# Editing a minibinder against a DUF5085 protein

The target is a DUF5085 domain-containing protein from Microbacteriaceae.

Target sequence: MEAAFHDVTAHERLAYQNVVTSRATIHYSELAEHVDRFVSRIAAKGYDPTGPFFYSLNNVPMEELVDIEMFLPIQQHTFHAEEGLVFHSYFEVSPLLRGVVKGDLENQTELVYAHLLATAESNDWQINSPFYHLPQRDVSGYALVFVGYTESGPPADADR

Starting binder, the first parent: FNPPDFQFRMMLATLAIRLVKGGNITLPEAYLLLELIKAKGDEMAYMVMEWFDREYEEWVRENN

A model of the two together, with the target as the first chain:
Amino acid sequence: MEAAFHDVTAHERLAYQNVVTSRATIHYSELAEHVDRFVSRIAAKGYDPTGPFFYSLNNVPMEELVDIEMFLPIQQHTFHAEEGLVFHSYFEVSPLLRGVVKGDLENQTELVYAHLLATAESNDWQINSPFYHLPQRDVSGYALVFVGYTESGPPADADR
Amino acid sequence: FNPPDFQFRMMLATLAIRLVKGGNITLPEAYLLLELIKAKGDEMAYMVMEWFDREYEEWVRENN
Repeated sequence: MEAAFHDVTAHERLAYQNVVTSRATIHYSELAEHVDRFVSRIAAKGYDPTGPFFYSLNNVPMEELVDIEMFLPIQQHTFHAEEGLVFHSYFEVSPLLRGVVKGDLENQTELVYAHLLATAESNDWQINSPFYHLPQRDVSGYALVFVGYTESGPPADADR
Repeated sequence: FNPPDFQFRMMLATLAIRLVKGGNITLPEAYLLLELIKAKGDEMAYMVMEWFDREYEEWVRENN
């Protein structure tokens, strides 16, 4: 029997400097439009992306309303404040479980979520972050899903 | 985030039932994922497992 979750690795890290963010609750059918608007607003202000667009989901899967936070690392170290856009000079989440999503993205994303959660349960790790998504950037690439965890086993006496 | 243990256990069970209904995993594979919750043995774990069993039984009944 192989390790059940070949698509999952642990001890991963997301770290970026100069990250512009936006958080909203939107209908899932509007996601692409909101992403386009987010990226376009940043570009129109003259900022240059240096890392991938990514987003986090803060509610249960398959809800019609999505509590999303969008992230875009930029080259510039300052950002002129604007309604709905927040700037952080540094973003880091560690440690993370990482899942790789290939093929049928909708169904494979749900399977990867299940694998991430089962992995945390298996190790007695507590999930401590939203799920971060790095979408597929080209037709041959993979999407990645990350979730943060705290290494906290049973109470010390439980191992006797 | 909400209190992590119950929220994430329910999320796993919800994903498991959706994956079974969609034909992406078998029922034994779903129980393998959920066995880790069941092994915790606390009242939350039993509530989650009972919910999963009820959802599966109802789905089977509705599709037979």

All structures and outcomes described here are computed predictions, plausible but untested by experiment.

## The binder's first helix and its flanking loops

Isoleucine in place of Leu12 is expected to weaken binding. In the parent, this leucine on the first helix rests against the target's Ala114, Leu117 and Ala118. Isoleucine is equally hydrophobic but branches closer to the backbone, so shape may matter here. The candidate cannot be placed reliably on the target, which leaves the cause uncertain.

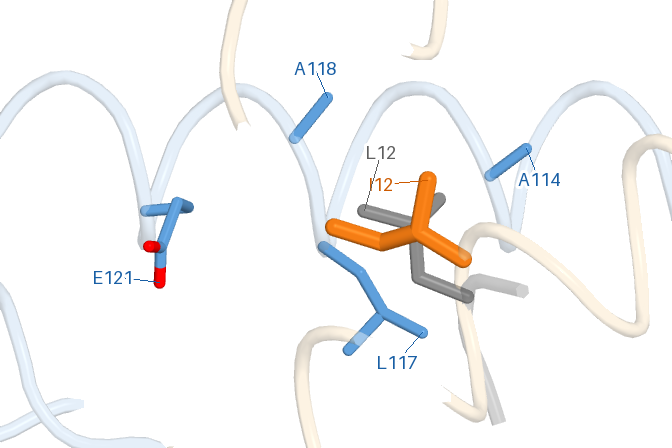
Isoleucine (orange) in place of Leu12 (gray), with the target's Ala114, Leu117, Ala118 and Glu121 in blue. In every panel, a dashed line is a polar contact in that particular model; only those that persist from model to model count as bonds in the text.

Against the target, leucine in place of Phe8, valine in place of Leu12 and methionine in place of Ile25 make for a worse predicted binder. The parent's Phe8 lies against the target's Leu117 and Ile127, while its loop residue Ile25 only grazes the target's Leu111. Shrinking positions 8 and 12 together may leave the target's Leu117 poorly covered, but there is no dependable structure to confirm it.

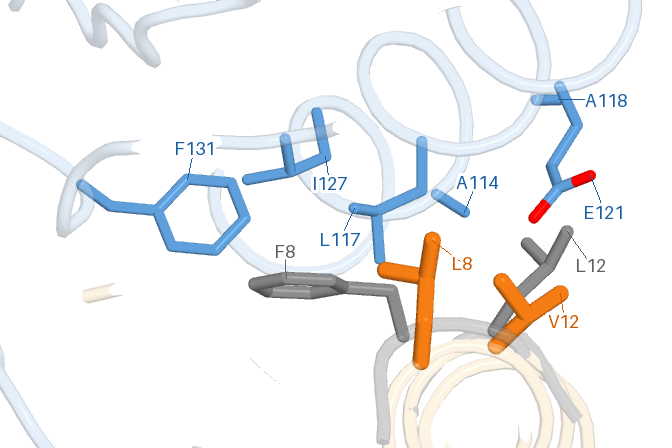
Leucine in place of Phe8 and valine in place of Leu12, near the target's Leu117, Ala118 and Ile127.

The binder bearing tyrosine in place of Arg9, arginine in place of Leu15 and histidine in place of Asn24 is predicted to stick far worse than the parent. Its bound position is uncertain. The edits remove Arg9's salt bridge to the target's Glu121 and change the loop residue touching the target's Asn107. They also put a charge where Leu15 meets the target's Glu110, Tyr113 and Ala114. Any of these could contribute.

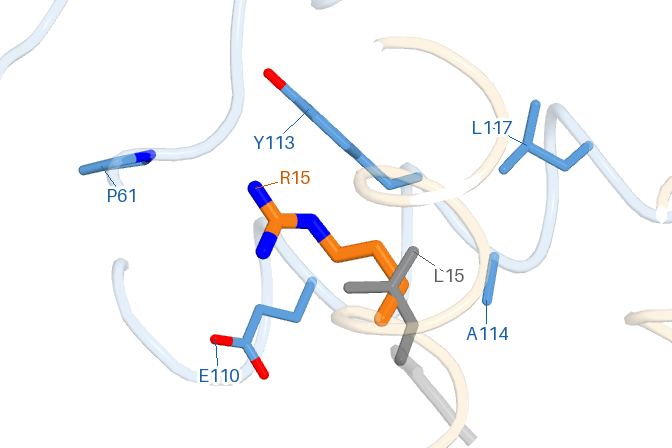
Arginine in place of Leu15, near the target's Glu110, Tyr113 and Ala114.

Computed for tryptophan in place of Phe1, arginine in place of Leu19 and methionine in place of Ile25: far weaker binding. Of the original residues, only Leu19 is firmly engaged, leaning on the target's Glu110 and Leu111. A charge there is a reasonable suspect, though the edits are not separated and no trustworthy complex emerges.

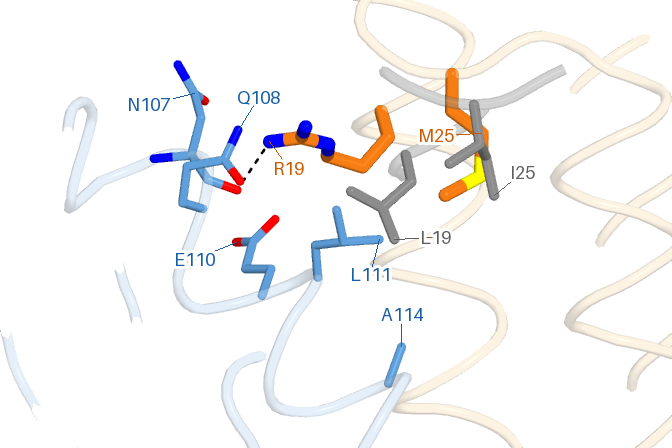
Arginine in place of Leu19 and methionine in place of Ile25, near the target's Asn107, Glu110 and Leu111.

Tyrosine in place of Phe1 is expected to leave binding about as it is. Neither ring keeps a lasting hold on the target from the binder's N-terminus, so the added hydroxyl apparently has little to offer. The parent stays.

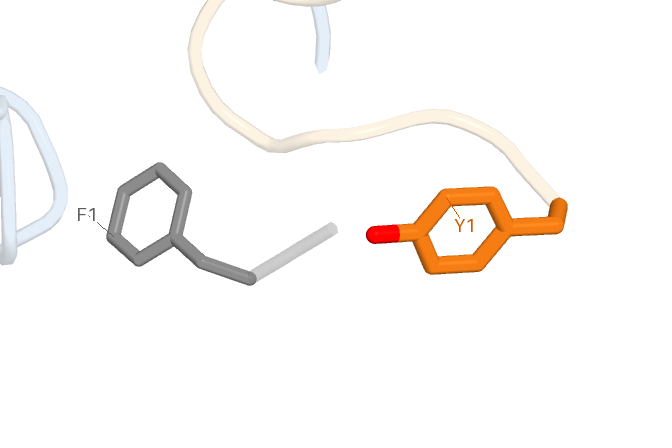
Tyrosine in place of Phe1, with the old binder overlaid on the new pose and no target residue near enough to draw.

Tyrosine in place of Phe8, aspartate in place of Arg18 and alanine in place of Leu19 make for a worse predicted binder. Arg18 pairs with the target's Glu110, which aspartate would tend to repel. Alanine offers less packing surface than leucine, and tyrosine adds a hydroxyl near the target's Leu117 and Ile127. Without a reliable bound structure, these remain possible causes.

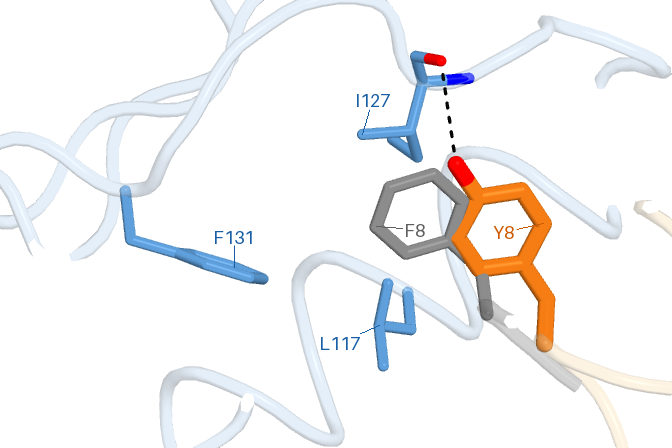
Tyrosine in place of Phe8, near the target's Leu117, Ile127 and Phe131.

The binder bearing glutamine in place of Phe8 is predicted to stick far better than the parent. Phenylalanine offers only nonpolar contact with the target's Leu117 and Ile127. Glutamine still touches Ile127, and its amide forms hydrogen bonds to the target's backbone at Trp125 and Ile127. Loops often leave backbone groups free, and pairing with them probably explains the gain. It comes even though the binder's Met11 and Asn24 lose their packing against the target's Pro61 and Asn107, respectively. This candidate becomes the parent.

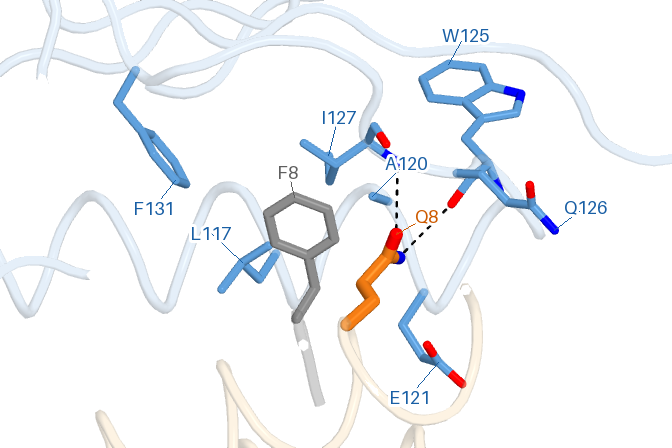
Glutamine in place of Phe8, near the target's Leu117, Trp125, Gln126 and Ile127.

## The two helices facing the target's helix

Computed for phenylalanine in place of Ile25, tyrosine in place of Leu33 and isoleucine in place of Leu36: weaker binding. Phe25 settles against the target's Leu111. On the second helix, Tyr33 leaves the target's Phe5 for Ala118 and a hydrogen bond to His115, while Ile36 trades the target's Ser122 for Phe5. Meanwhile the binder's Leu19 loses the target's Leu111, and its Ile37 loses the target's Glu121. New contacts may thus come at the expense of more useful ones.

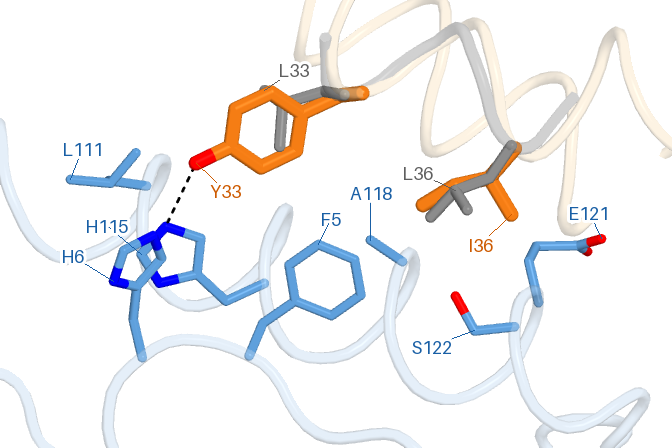
Tyrosine in place of Leu33 and isoleucine in place of Leu36, near the target's Phe5, His115, Ala118 and Glu121.

Lysine in place of Leu19 is expected to weaken binding greatly. Lysine makes a hydrogen bond to the backbone of the target's Asn107, but gives up leucine's snug contact with the target's Glu110 and Leu111. This single edit suggests that the site needs hydrophobic cover, in keeping with the earlier candidates carrying arginine or alanine here.

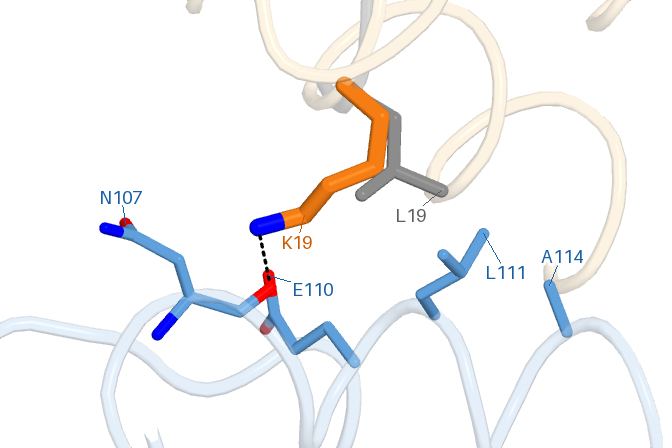
Lysine in place of Leu19, near the target's Asn107, Glu110 and Leu111.

Against the target, arginine in place of Asp5 makes for a better predicted binder. Near the start of the first helix, aspartate forms a hydrogen bond with the target's Gln126. Arginine instead reaches the target's Glu121 and Asp124 and forms salt bridges with both. A positive charge beside these acids seems to outweigh the lost hydrogen bond and the lost packing of the binder's Lys40 against Glu121. Arg5 joins Gln8 in the parent.

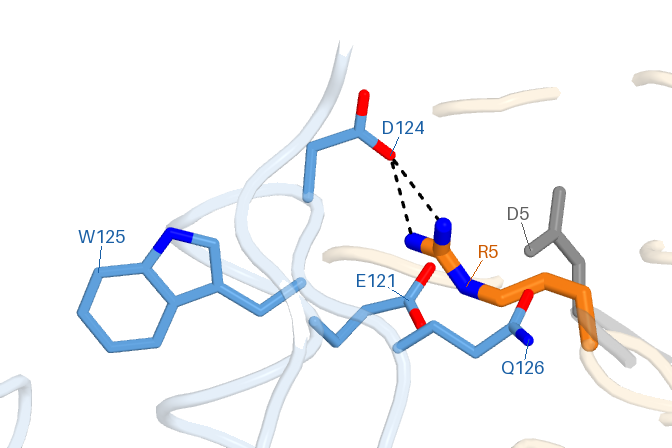
Arginine in place of Asp5, near the target's Glu121, Asp124 and Gln126.

The binder bearing proline in place of Leu12 is predicted to stick far worse than the parent, and no credible complex is found. Proline lacks the backbone hydrogen that helical bonding needs. It probably distorts the first helix, besides removing leucine's cover of the target's Ala114, Leu117 and Ala118.

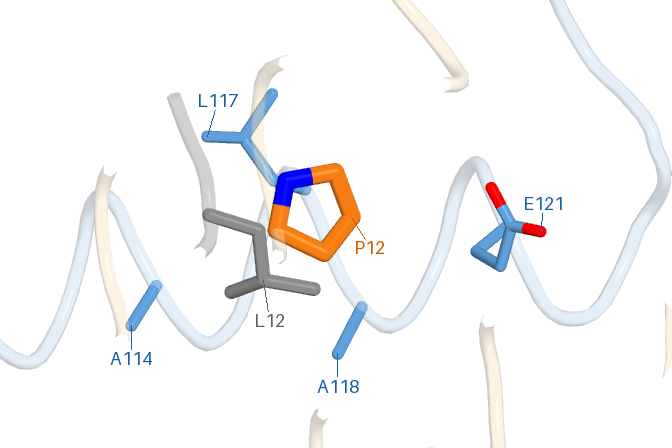
Proline in place of Leu12, overlaid on the earlier design's pose, near the target's Ala114, Leu117 and Ala118.

Computed for lysine in place of Leu12, glutamine in place of Arg18 and phenylalanine in place of Leu33: far weaker binding. Lysine brings charge to a nonpolar patch, glutamine cannot keep the salt bridge to the target's Glu110, and phenylalanine adds bulk by the target's Phe5 and Ala114. The bound arrangement is unresolved, and no one edit can take the blame.

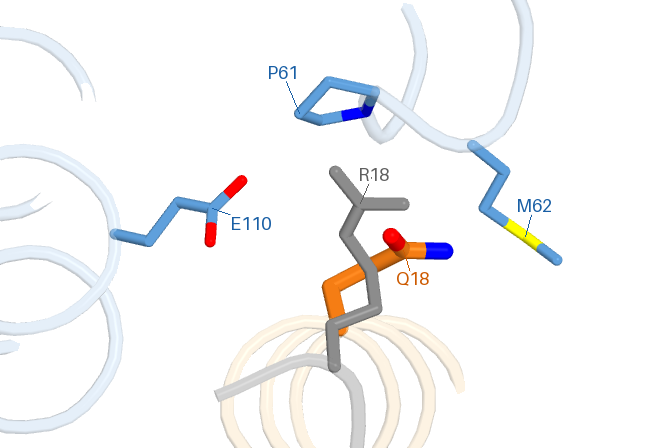
Glutamine in place of Arg18, near the target's Pro61, Met62 and Glu110.

Methionine in place of Leu33 is expected to leave binding essentially as it is. This flexible, nonpolar chain keeps leucine's contacts with the target's Phe5 and Ala114 and adds Ala118. The binder's Lys40 also gains a hydrogen bond to the backbone of the target's Glu121. The additions bring no clear benefit, so Leu33 stays.

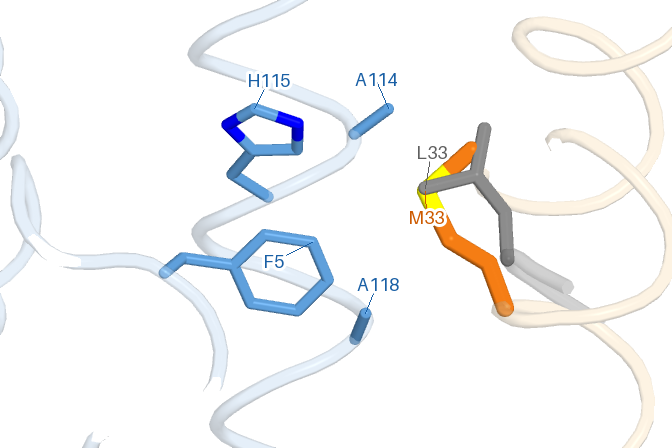
Methionine in place of Leu33, near the target's Phe5, Ala114 and Ala118.

Methionine in place of Gln8, tyrosine in place of Arg9 and isoleucine in place of Met11 make for a far worse predicted binder. Methionine cannot reproduce glutamine's hydrogen bonds, and tyrosine cannot form a salt bridge with the target's Glu121. Isoleucine may also fall short of the target's Leu117 and Phe131, which Met11 reaches. All this is inferred from the parent, since the candidate has no well-defined placement.

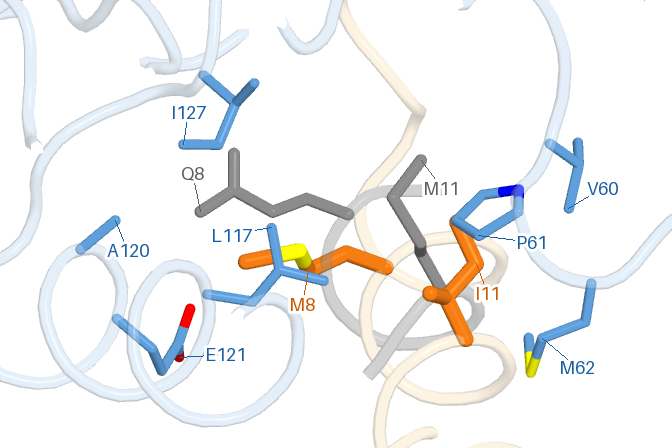
Methionine in place of Gln8 and isoleucine in place of Met11, near the target's Val60, Pro61, Leu117 and Ile127.

## The first helix from end to end, and its neighbors

The binder bearing arginine in place of Gly22, valine in place of Asn24 and glutamate in place of Leu32 is predicted to stick better than the parent. Where glycine has no stable partner, Arg22 forms a hydrogen bond with the target's Asn107 and a salt bridge with its Glu110. In the binder's loop, Val24 rests on that same Asn107, which Asn24 only brushes. Position 32 stays clear of the target. The credit cannot be divided here, and all three edits pass into the parent.

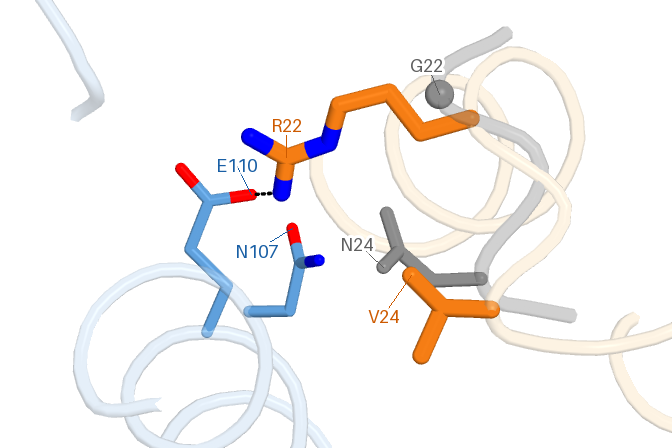
Arginine in place of Gly22 and valine in place of Asn24, near the target's Asn107 and Glu110.

Computed for lysine in place of Arg9, valine in place of Leu12 and asparagine in place of Arg18: roughly unaltered binding. Lys9 preserves the salt bridge to the target's Glu121. Val12 holds the target's Leu117 and Ala118 but loses Ala114, and Asn18 gives up the bridge to the target's Glu110. New contacts from the binder's Phe1 to the target's Ser129 and Pro130 may compensate, or this parent may simply tolerate small losses. The edits are not kept.

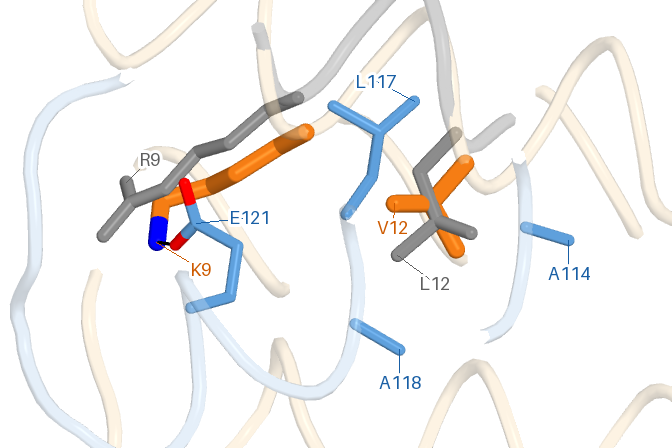
Valine in place of Leu12 and lysine in place of Arg9, near the target's Ala114, Leu117, Ala118 and Glu121.

Arginine in place of Pro4 is expected to leave binding much as it is. Proline skims the target's Gln126, whereas arginine makes a hydrogen bond to the backbone of the target's Ile127. The cost of immobilizing a long side chain may cancel the benefit. Pro4 remains.

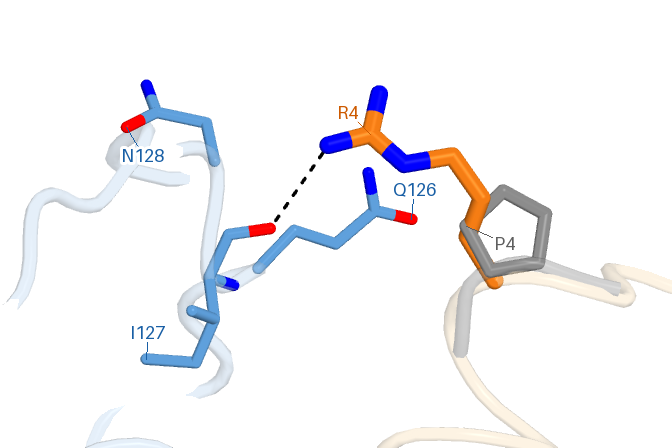
Arginine in place of Pro4, near the target's Gln126, Ile127 and Asn128.

Against the target, lysine in place of Leu33 makes for a binder of about the same predicted strength. Lysine keeps the contact with the target's Phe5 and adds Ala114 and Ala118. Its carbon chain presumably stands in for leucine while its charged tip stays in water. The parent is unchanged.

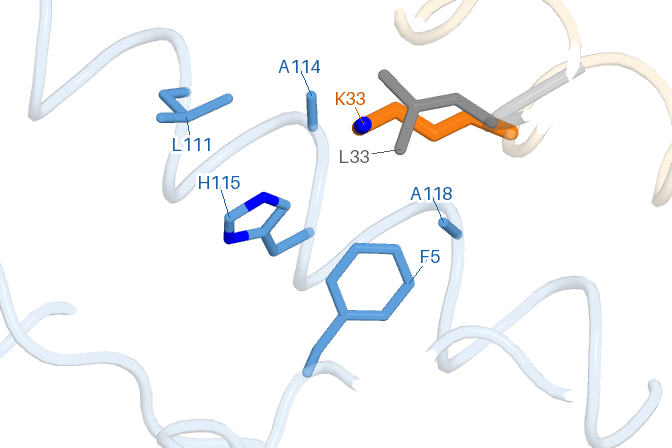
Lysine in place of Leu33, near the target's Phe5, Ala114 and Ala118.

The binder bearing alanine in place of Arg22 is predicted to stick about as well as the parent. Alanine loses both the hydrogen bond to the target's Asn107 and the salt bridge to its Glu110, so these appear dispensable. The earlier gain may instead come from Val24, from Glu32, or from replacing glycine with a residue that favors a helix, as both arginine and alanine do. Arg22 stays.

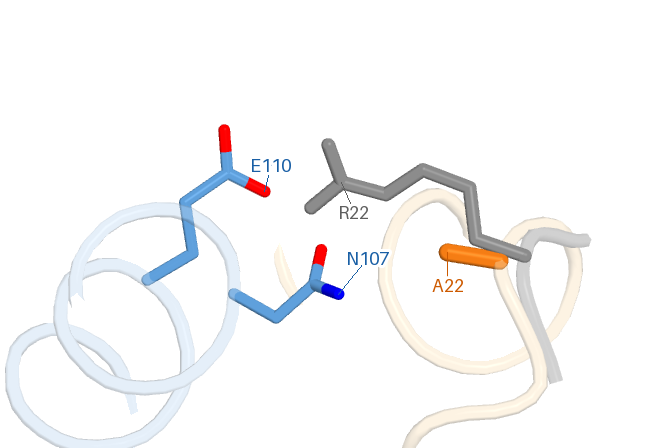
Alanine in place of Arg22, near the target's Asn107 and Glu110.

## The whole interface

The best design carries Arg5, Gln8, Arg22, Val24 and Glu32, and is predicted to bind far better than the starting binder.

Final sequence: FNPPRFQQRMMLATLAIRLVKRGVITLPEAYELLELIKAKGDEMAYMVMEWFDREYEEWVRENN

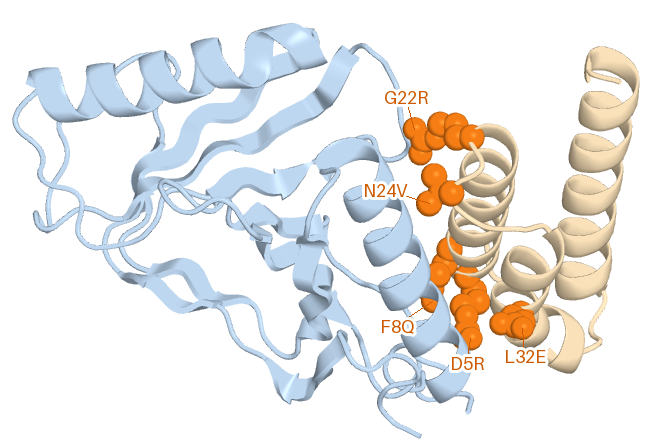
The final complex, with the target in pale blue, the binder in pale orange and the side chains that differ from the start as orange spheres.

The predictions favor a binder whose first helix presents a hydrophobic face, made of Met11, Leu12, Leu15 and Leu19, to the target's helix from Glu110 to Ala118. Single edits support leucine at positions 12 and 19, although valine at 12 is tolerated in one combination. The evidence for positions 11 and 15 comes only from contacts and grouped edits.

Beside that face, the predictions favor glutamine at binder position 8, bonding to the target's backbone at Trp125 and Ile127, and arginine at position 5, facing the target's Glu121 and Asp124. A positive residue at position 9 also seems to suit that acidic patch. Binder positions 1, 4, 22 and 33 allow more freedom, and extra contacts alone do not ensure tighter predicted binding. The changes to avoid are charge or proline within the hydrophobic face, and a nonpolar side chain at position 8.